# Designing an antibody against a Sphingomonadales 4-fold beta flower protein

The target was a 4-fold beta flower domain-containing protein from Sphingomonadales, possibly a single domain of it.

Target sequence: MYVYSTGGEPVGYVFETTIYDLDGTPLGRIVGCRVHRFDGTYVGEWFRDMVVRRPQARPRLIPAAEPPPPRPPVSASYNLRAVVDYGYPDCFGLLREGAYGQAAE

Starting antibody Fv, numbered sequentially along each chain: VH: QVQLQQSGAELVRPGTSVKMSCKAAGYTSKPILMGWIKQRPGHGLEWIGDILLSINLINYNEKFKVKATLTADTSSVTAYMQLSSLTSEDSAIYYCTREKDFTEQYWGQGTLVTVSA VL: DIVMTQSPSSLAMSVGQKVTLSCKSSQSLYDDSYGNLLLAWYQQKPGQSPKMLVYFVSNRYSGVPDRFIGSGSGTDFTLTISSVQAEDLADYFCQQGAGDVVTFGAGTKLELK

Structure prediction before any mutation:
């Protein structure tokens, strides 16, 4: 199942509740209606196969989890979807930006 | 063991601003969610808002969105709250909190703010 | 906002008596990220910050004596102190974390006779 940008382009995919980059790199996980990095950091809401910021949605703190192994790259495809503007900012990029968490001091 | 060290008591005049701090000392595991709670005698506890440090996500109780400004310094694991346009209604003890997950929550000792003409 | 209604507002008891405090929420506190009801109980002694007693309705926080018993279901929750001790003189608050705004009950002041 593809993960889409708010612009209707595929940006990743889901396998067994893990979100992957199209190159097969595991990025994070879906827990309930929320999306987290593997260190447990909340990044956004799972909404209509997108990762978005809903106004006033509060984070949840979940335990860190080990990322699953990388998967094979997914070929580029023109599986665009119709764009509907729900007014929610796209947050998918926060999964890529979270490759390293803060070190404990 | 996590300790939250809040800045000292403030005696301020109406119409001014005050900025208080809360430093998480000791263990600083991720993710870090730091919050603020107001307590006045006879008015109970009111949640002001929180900040998730790793992505700088700030959520406010709408009641406080104009009154309070939350910021943080991720490198020192310090949260700040500024209260603006102070009135007597802002006289309270302000607690900072840190949630590791819902099963563990830490509270600072409180910062007393007194707004006096 | 989720309204937390707490009763009684105050209560005077003798050492050794059983105390039951009530907390009701205006809506469900279920959270699908945790798979639990996000209801906690706090104790606040005079001059101190609040301390967690119970999380997830009935889970006792580390170091909390066995006499503190949380229970409830749906929107109705209780904190029971099975045999009140002198050191239990405090205010007690319920708190929900399920909503977009965290809210607390108005509290119950426990006094000793």

All structures and binding effects described here were computed rather than measured.

## The contacts around R58

The first step made three replacements, H:D50W, H:S54G and L:G99F (H: and L: mark the antibody's heavy and light chains; target residues have no prefix). Computationally, this variant bound far less favorably than the starting design, which remained the template, the best design so far. H:D50 had formed a salt bridge with R58, H:S54 had hydrogen-bonded to T41, and L:G99 had grazed R58. The variant could not be placed reliably on the target. Removing a negative charge while adding bulk near the arginine may have been costly, but no replacement was tested separately.

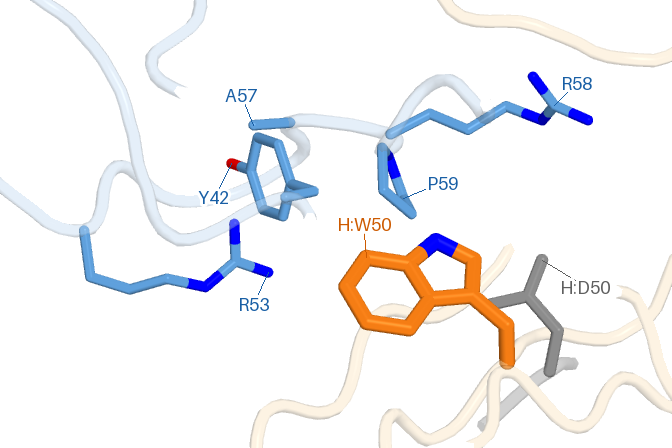
H:D50W is shown near Y42, R53, A57, R58 and P59, with the old side chain gray, the new one orange and target residues blue. Dashes in these pictures mark polar contacts in a single prediction; the text follows the consensus of the predictions, so the two can differ.

Next came L:D32Q, L:D100Y and L:V102W, whose combined effect on predicted binding was about neutral. L:Q32 gave up the aspartate's salt bridge with R34 and its hydrogen bond to the C33 backbone. L:Y100 kept the contact with Q56 and added A57, while L:W102 lay against R58, which lost its packing with H:W47. Gains and losses may have cancelled, and the template was unchanged.

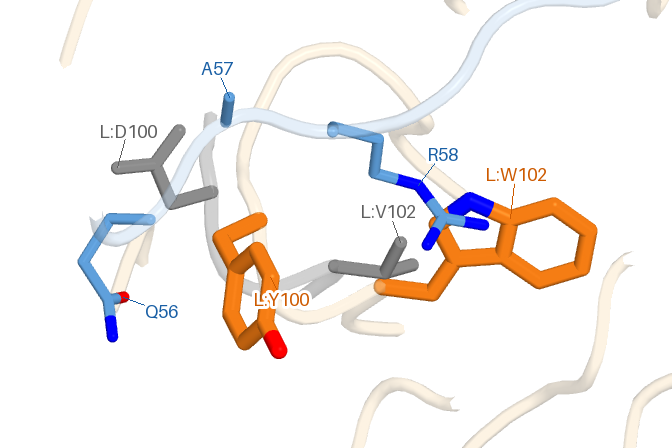
L:D100Y and L:V102W are shown with Q56, A57 and R58.

## CDR-H2 and CDR-L1

With H:L52I installed, the antibody was predicted to be a far weaker binder. The leucine, in CDR-H2, had packed against Y42. Isoleucine kept that contact and added P59, while H:L33 lost P59 and H:P31 lost G40. These shifts hardly explain so large a drop, although branching closer to the backbone may have suited the site poorly.

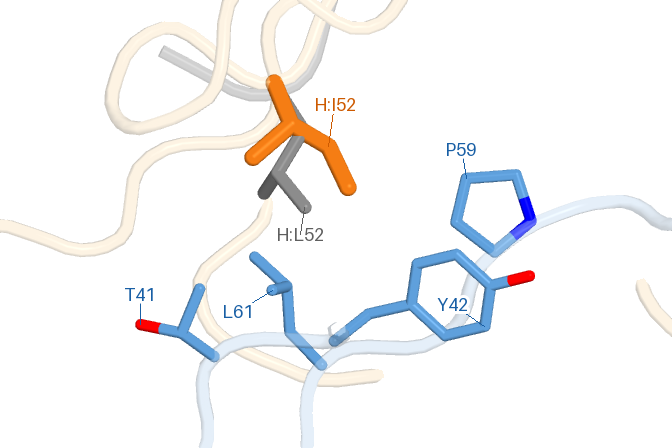
H:L52I is shown with T41, Y42, P59 and L61.

The variant carrying H:K30F, H:E99D and L:D32E bound less favorably than the template in the model. H:F30 lost the lysine's faint contact with D39, and H:D99 only brushed L61, as the glutamate had. In CDR-L1, L:E32 still touched G32 but lacked the bonds to C33 and R34. Those bonds had also disappeared in the neutral second step, so their loss was not a sufficient explanation.

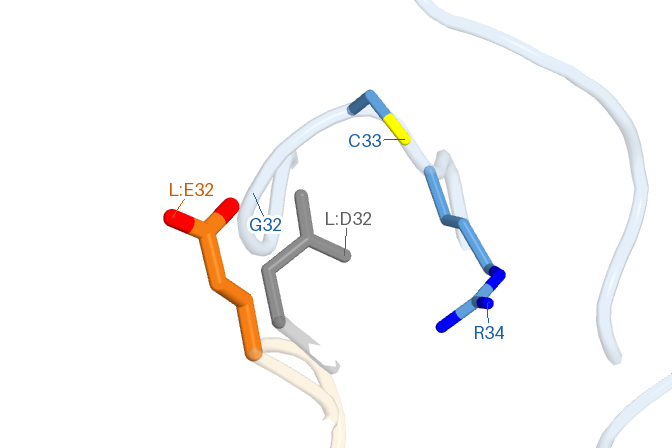
L:D32E is shown with G32, C33 and R34.

The predicted effect of H:L33E, L:D31E and L:Y34F together was strongly unfavorable, and no dependable binding pose emerged. H:L33 had rested on P59 and L61, a nonpolar surface ill suited to a charge. L:D31 had formed salt bridges with R34 and R60. L:Y34 had packed against R60 and L61 and hydrogen-bonded to the L61 backbone, a bond that phenylalanine's side chain cannot make. Any of these changes could have contributed.

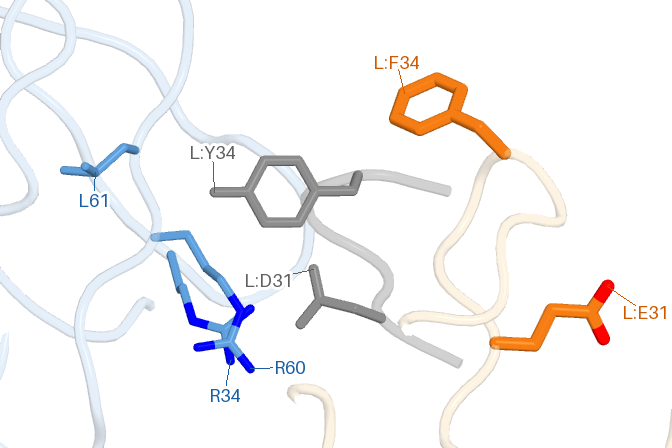
L:Y34F and L:D31E are shown near R34, R60 and L61, with the variant laid onto the earlier design's pose.

Combining H:K30Y, H:S54H and L:Y34V was also expected to give a much poorer binder. H:Y30 stayed at the margin of D39, and H:H54 lost the hydrogen bond to T41 without finding a steady partner. L:V34 kept R60 but lost both the packing and the backbone bond at L61. Neighboring L:D32 lost its bond to C33, suggesting a wider disturbance of CDR-L1.

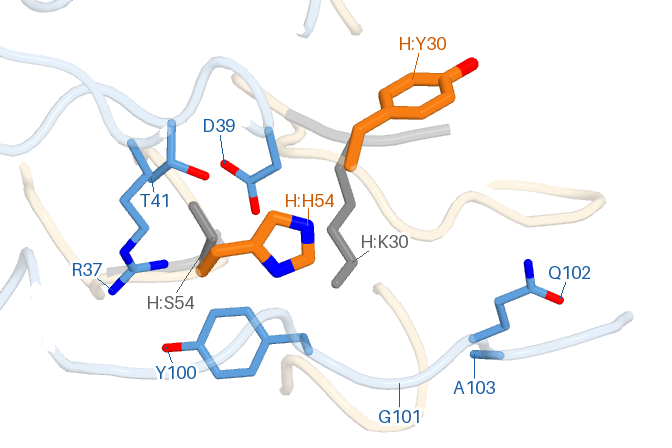
H:K30Y and H:S54H are shown with the target's R37, D39, T41, Y100, G101, Q102 and A103.

Computationally, H:L52Y bound more favorably than the template and took its place. Where leucine had packed only against Y42, tyrosine reached T41, Y42, P59 and L61 and hydrogen-bonded to the Y42 backbone. Its flat ring and polar tip probably let it cover a nonpolar patch while satisfying an exposed backbone group. H:P31 lost contact with G40, apparently an affordable price.

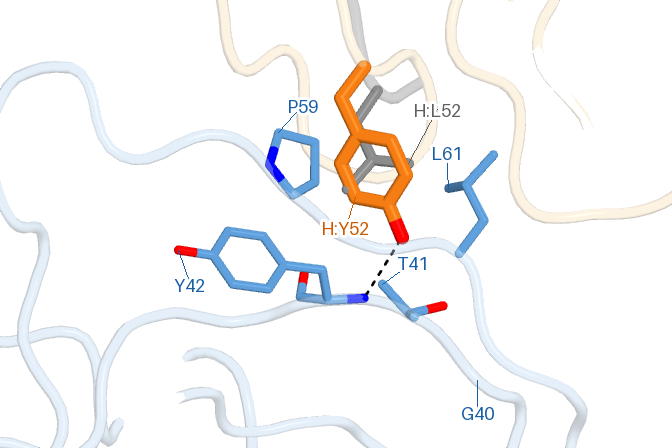
H:L52Y is shown with G40, T41, Y42, P59 and L61.

On the new template, L:D31E alone had a strongly unfavorable predicted effect. The aspartate had paired with both R34 and R60, whereas the glutamate variant had no reliable pose. The charge was unchanged and the side chain only one methylene longer, so this site seemed to require an exactly placed carboxylate. This replacement might have been enough to account for the fifth step's result.

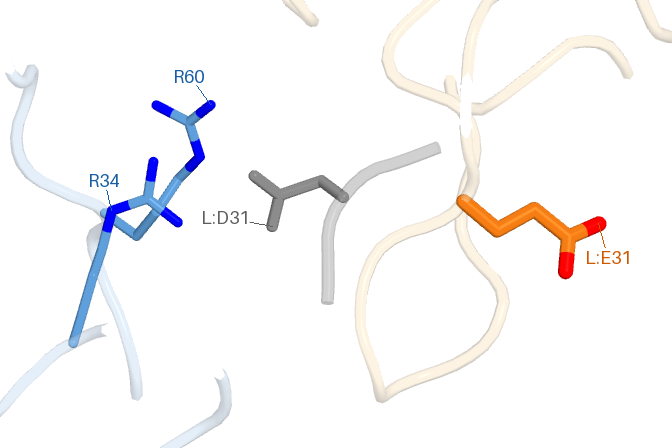
L:D31E is shown near R34 and R60, with the variant laid onto the earlier design's pose.

With H:I55V, L:D32F and L:Y34Q, the antibody was modelled as a much inferior binder, again without a trustworthy pose. H:I55 had packed against Y42, L:D32 had engaged G32 and C33, and L:Y34 had lain on R60 while bonding to the L61 backbone. The step shortened the first, made the second bulky and nonpolar, and removed the third's ring. Their separate costs were unknown.

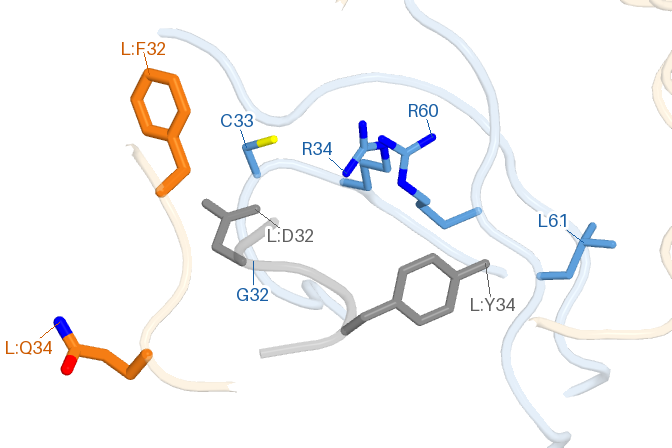
L:D32F and L:Y34Q are shown near G32, C33, R34, R60 and L61, with the variant laid onto the earlier design's pose.

The H:Y52W variant compared very unfavorably with the template in predicted binding. Tryptophan packed against P59, R60 and L61 but lost T41 and Y42, including the backbone hydrogen bond. H:L33 also lost its hold on P59 and L61. The larger ring appeared to displace a neighbor while abandoning tyrosine's polar anchor, so aromatic character alone was not enough.

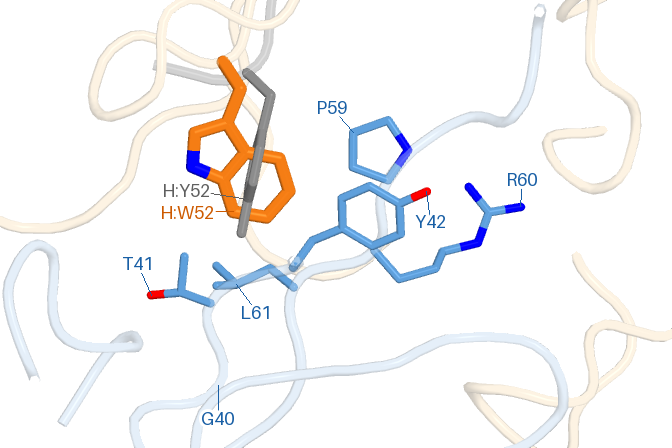
H:Y52W is shown with G40, T41, Y42, P59, R60 and L61.

## The surface around V31 and R34

The computed effect of L:S33Y on binding was strongly unfavorable. Serine had hydrogen-bonded to the V31 backbone and to R34 while packing against R60. Tyrosine packed against V31, R60 and I62 but made neither bond, probably because its hydroxyl sat too far from the antibody backbone. Heavy-chain contacts with R58, P59 and L61 were lost as well.

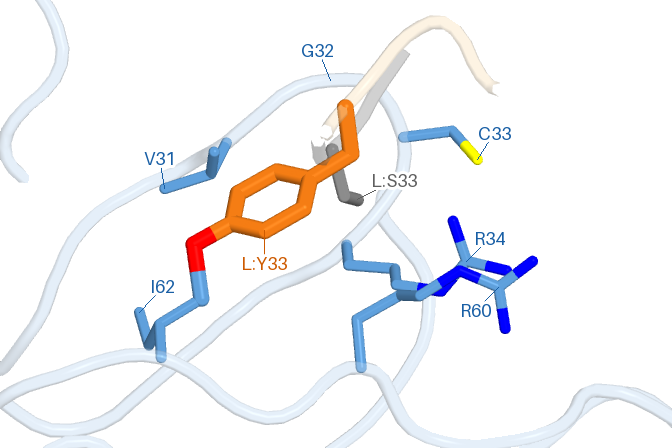
L:S33Y is shown with V31, G32, C33, R34, R60 and I62.

With L:S33T, the antibody was predicted to be a superior binder, and it became the template. Threonine preserved serine's hydrogen bonds and its contact with R60, and added packing against V31 and R34. It holds its hydroxyl at the same reach as serine, so the extra methyl group likely filled space without disturbing the polar contacts.

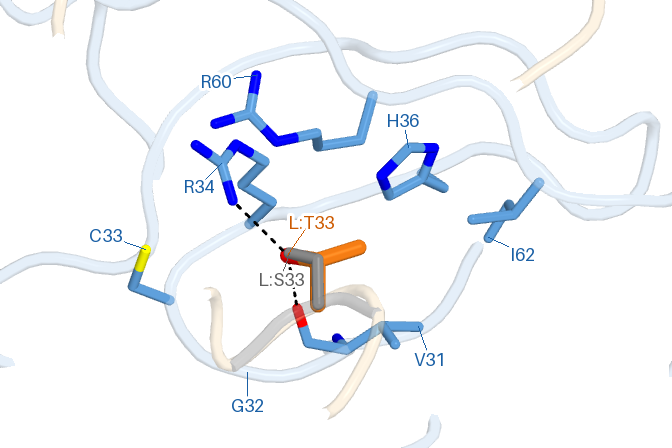
L:S33T is shown with V31, G32, C33, R34, H36, R60 and I62.

## The edge at D39 and T41

The H:S54A variant bound comparably to the template in the model and was not adopted. By this stage the serine only grazed T41, and alanine did the same. The hydroxyl therefore seemed dispensable in this template.

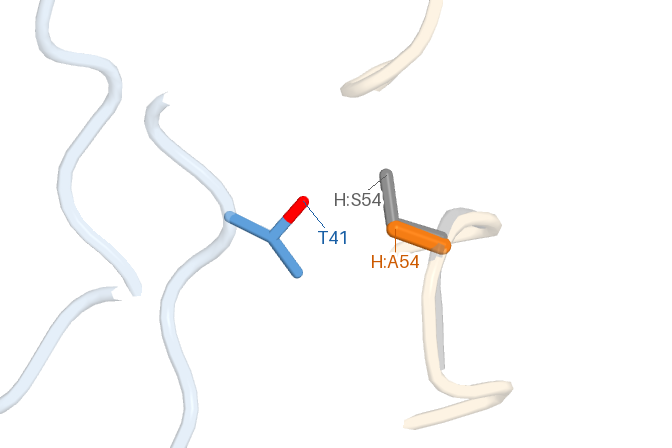
H:S54A is shown with T41.

The predicted effect of H:P31I, in CDR-H1, was likewise about neutral, leaving the template as it was. Proline had packed against L61, while isoleucine packed against G40 instead, apparently an even trade.

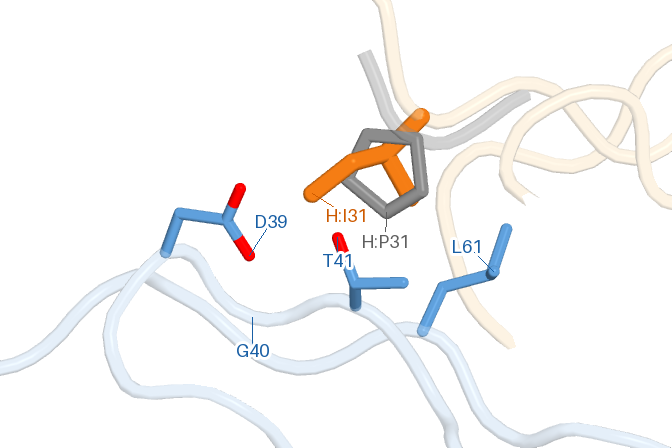
H:P31I is shown with D39, G40, T41 and L61.

Given H:P31I, H:S54A and H:K100R together, the antibody was expected to be a better binder, and all three entered the template. H:I31 now packed against D39 rather than L61, H:A54 still grazed T41, and H:R100 in CDR-H3 only brushed L61, as lysine had. Nearby, H:E99 gained a salt bridge with R58, while H:L33 lost L61. That bridge may explain the gain. Although the first two replacements had each been neutral, H:K100R was never tested alone, so the credit belonged to the combination.

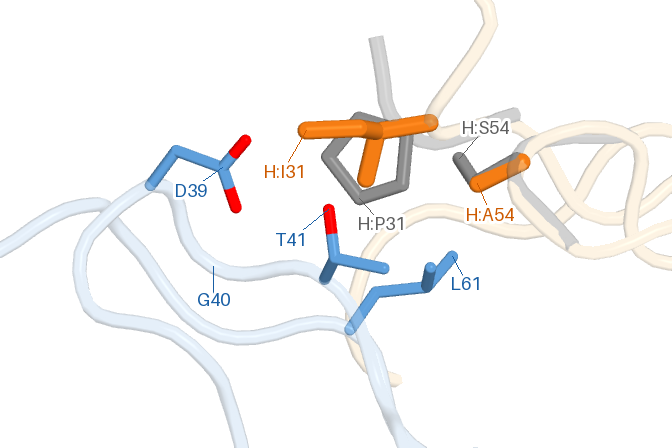
H:P31I and H:S54A are shown with D39, G40, T41 and L61.

## The R34 and Y42 sites

Computationally, the variant with L:D31Q, L:T33D and L:D100S bound far less favorably than the template. Uncharged L:Q31 lost the salt bridges with R34 and R60 and had no steady contact. L:D33 paired with R34 and bonded to the C33 backbone, but gave up threonine's contacts with V31 and R60. L:S100 kept Q56 but lost a salt bridge with R54, and the bridge between H:E99 and R58 vanished too. The relocated carboxylate evidently did not make up for these combined losses.

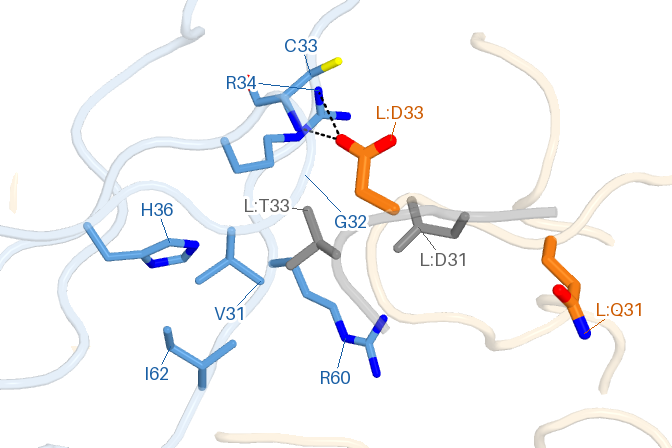
L:T33D and L:D31Q are shown with V31, G32, C33, R34, H36, R60 and I62.

The reversion H:Y52L had an unfavorable predicted effect and was not kept. Leucine retained P59 but lost the packing against Y42 and L61 and the bond to the Y42 backbone, and H:I55 also lost Y42. This supported the value of tyrosine in a second sequence background.

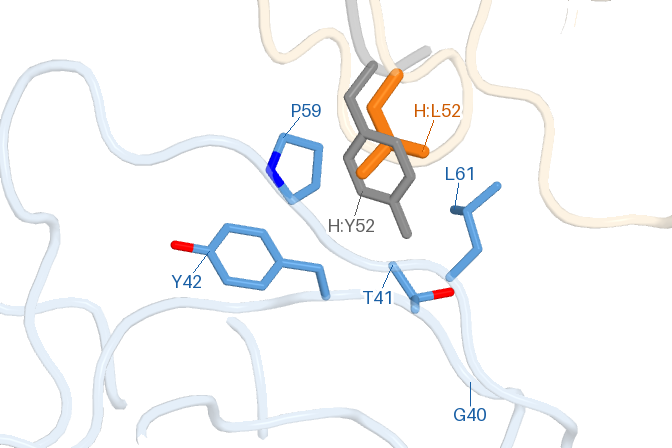
H:Y52L is shown with G40, T41, Y42, P59 and L61.

## The whole interface

The best design carried H:P31I, H:L52Y, H:S54A, H:K100R and L:S33T. It was predicted to bind far better than the starting antibody, with a confidently modelled interface.

Final sequence: VH: QVQLQQSGAELVRPGTSVKMSCKAAGYTSKIILMGWIKQRPGHGLEWIGDIYLAINLINYNEKFKVKATLTADTSSVTAYMQLSSLTSEDSAIYYCTRERDFTEQYWGQGTLVTVSA VL: DIVMTQSPSSLAMSVGQKVTLSCKSSQSLYDDTYGNLLLAWYQQKPGQSPKMLVYFVSNRYSGVPDRFIGSGSGTDFTLTISSVQAEDLADYFCQQGAGDVVTFGAGTKLELK

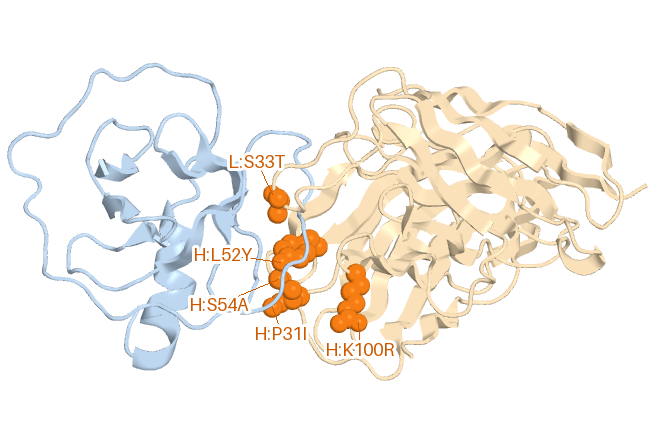
The final complex is shown with the target pale blue, the antibody pale orange and the side chains that differ from the start as orange spheres.

The predictions favored precisely placed acidic side chains against this target's arginines. The clearest case was aspartate at L:31, between R34 and R60, where even glutamate was strongly disfavored. H:D50 and H:E99 paired with R58, and L:D100 with R54, although their individual importance was not isolated.

They also favored side chains that combined close packing with a hydrogen bond to the target's backbone: tyrosine at H:52, against Y42, P59 and L61, and threonine at L:33, against V31, R34 and R60. L:Y34 played a similar role at R60 and L61, and every variant that replaced it fared much worse, though always alongside other changes. Nonpolar H:L33, H:I55 and H:L57 supplied supporting contacts around P59 and Y42, while H:31 and H:54 tolerated isoleucine and alanine, respectively.

The predictions argued against lengthening L:31, placing a bulky ring at L:33, or putting leucine, isoleucine or tryptophan in place of tyrosine at H:52. They favored added bulk where it preserved or supplied a well-placed polar contact.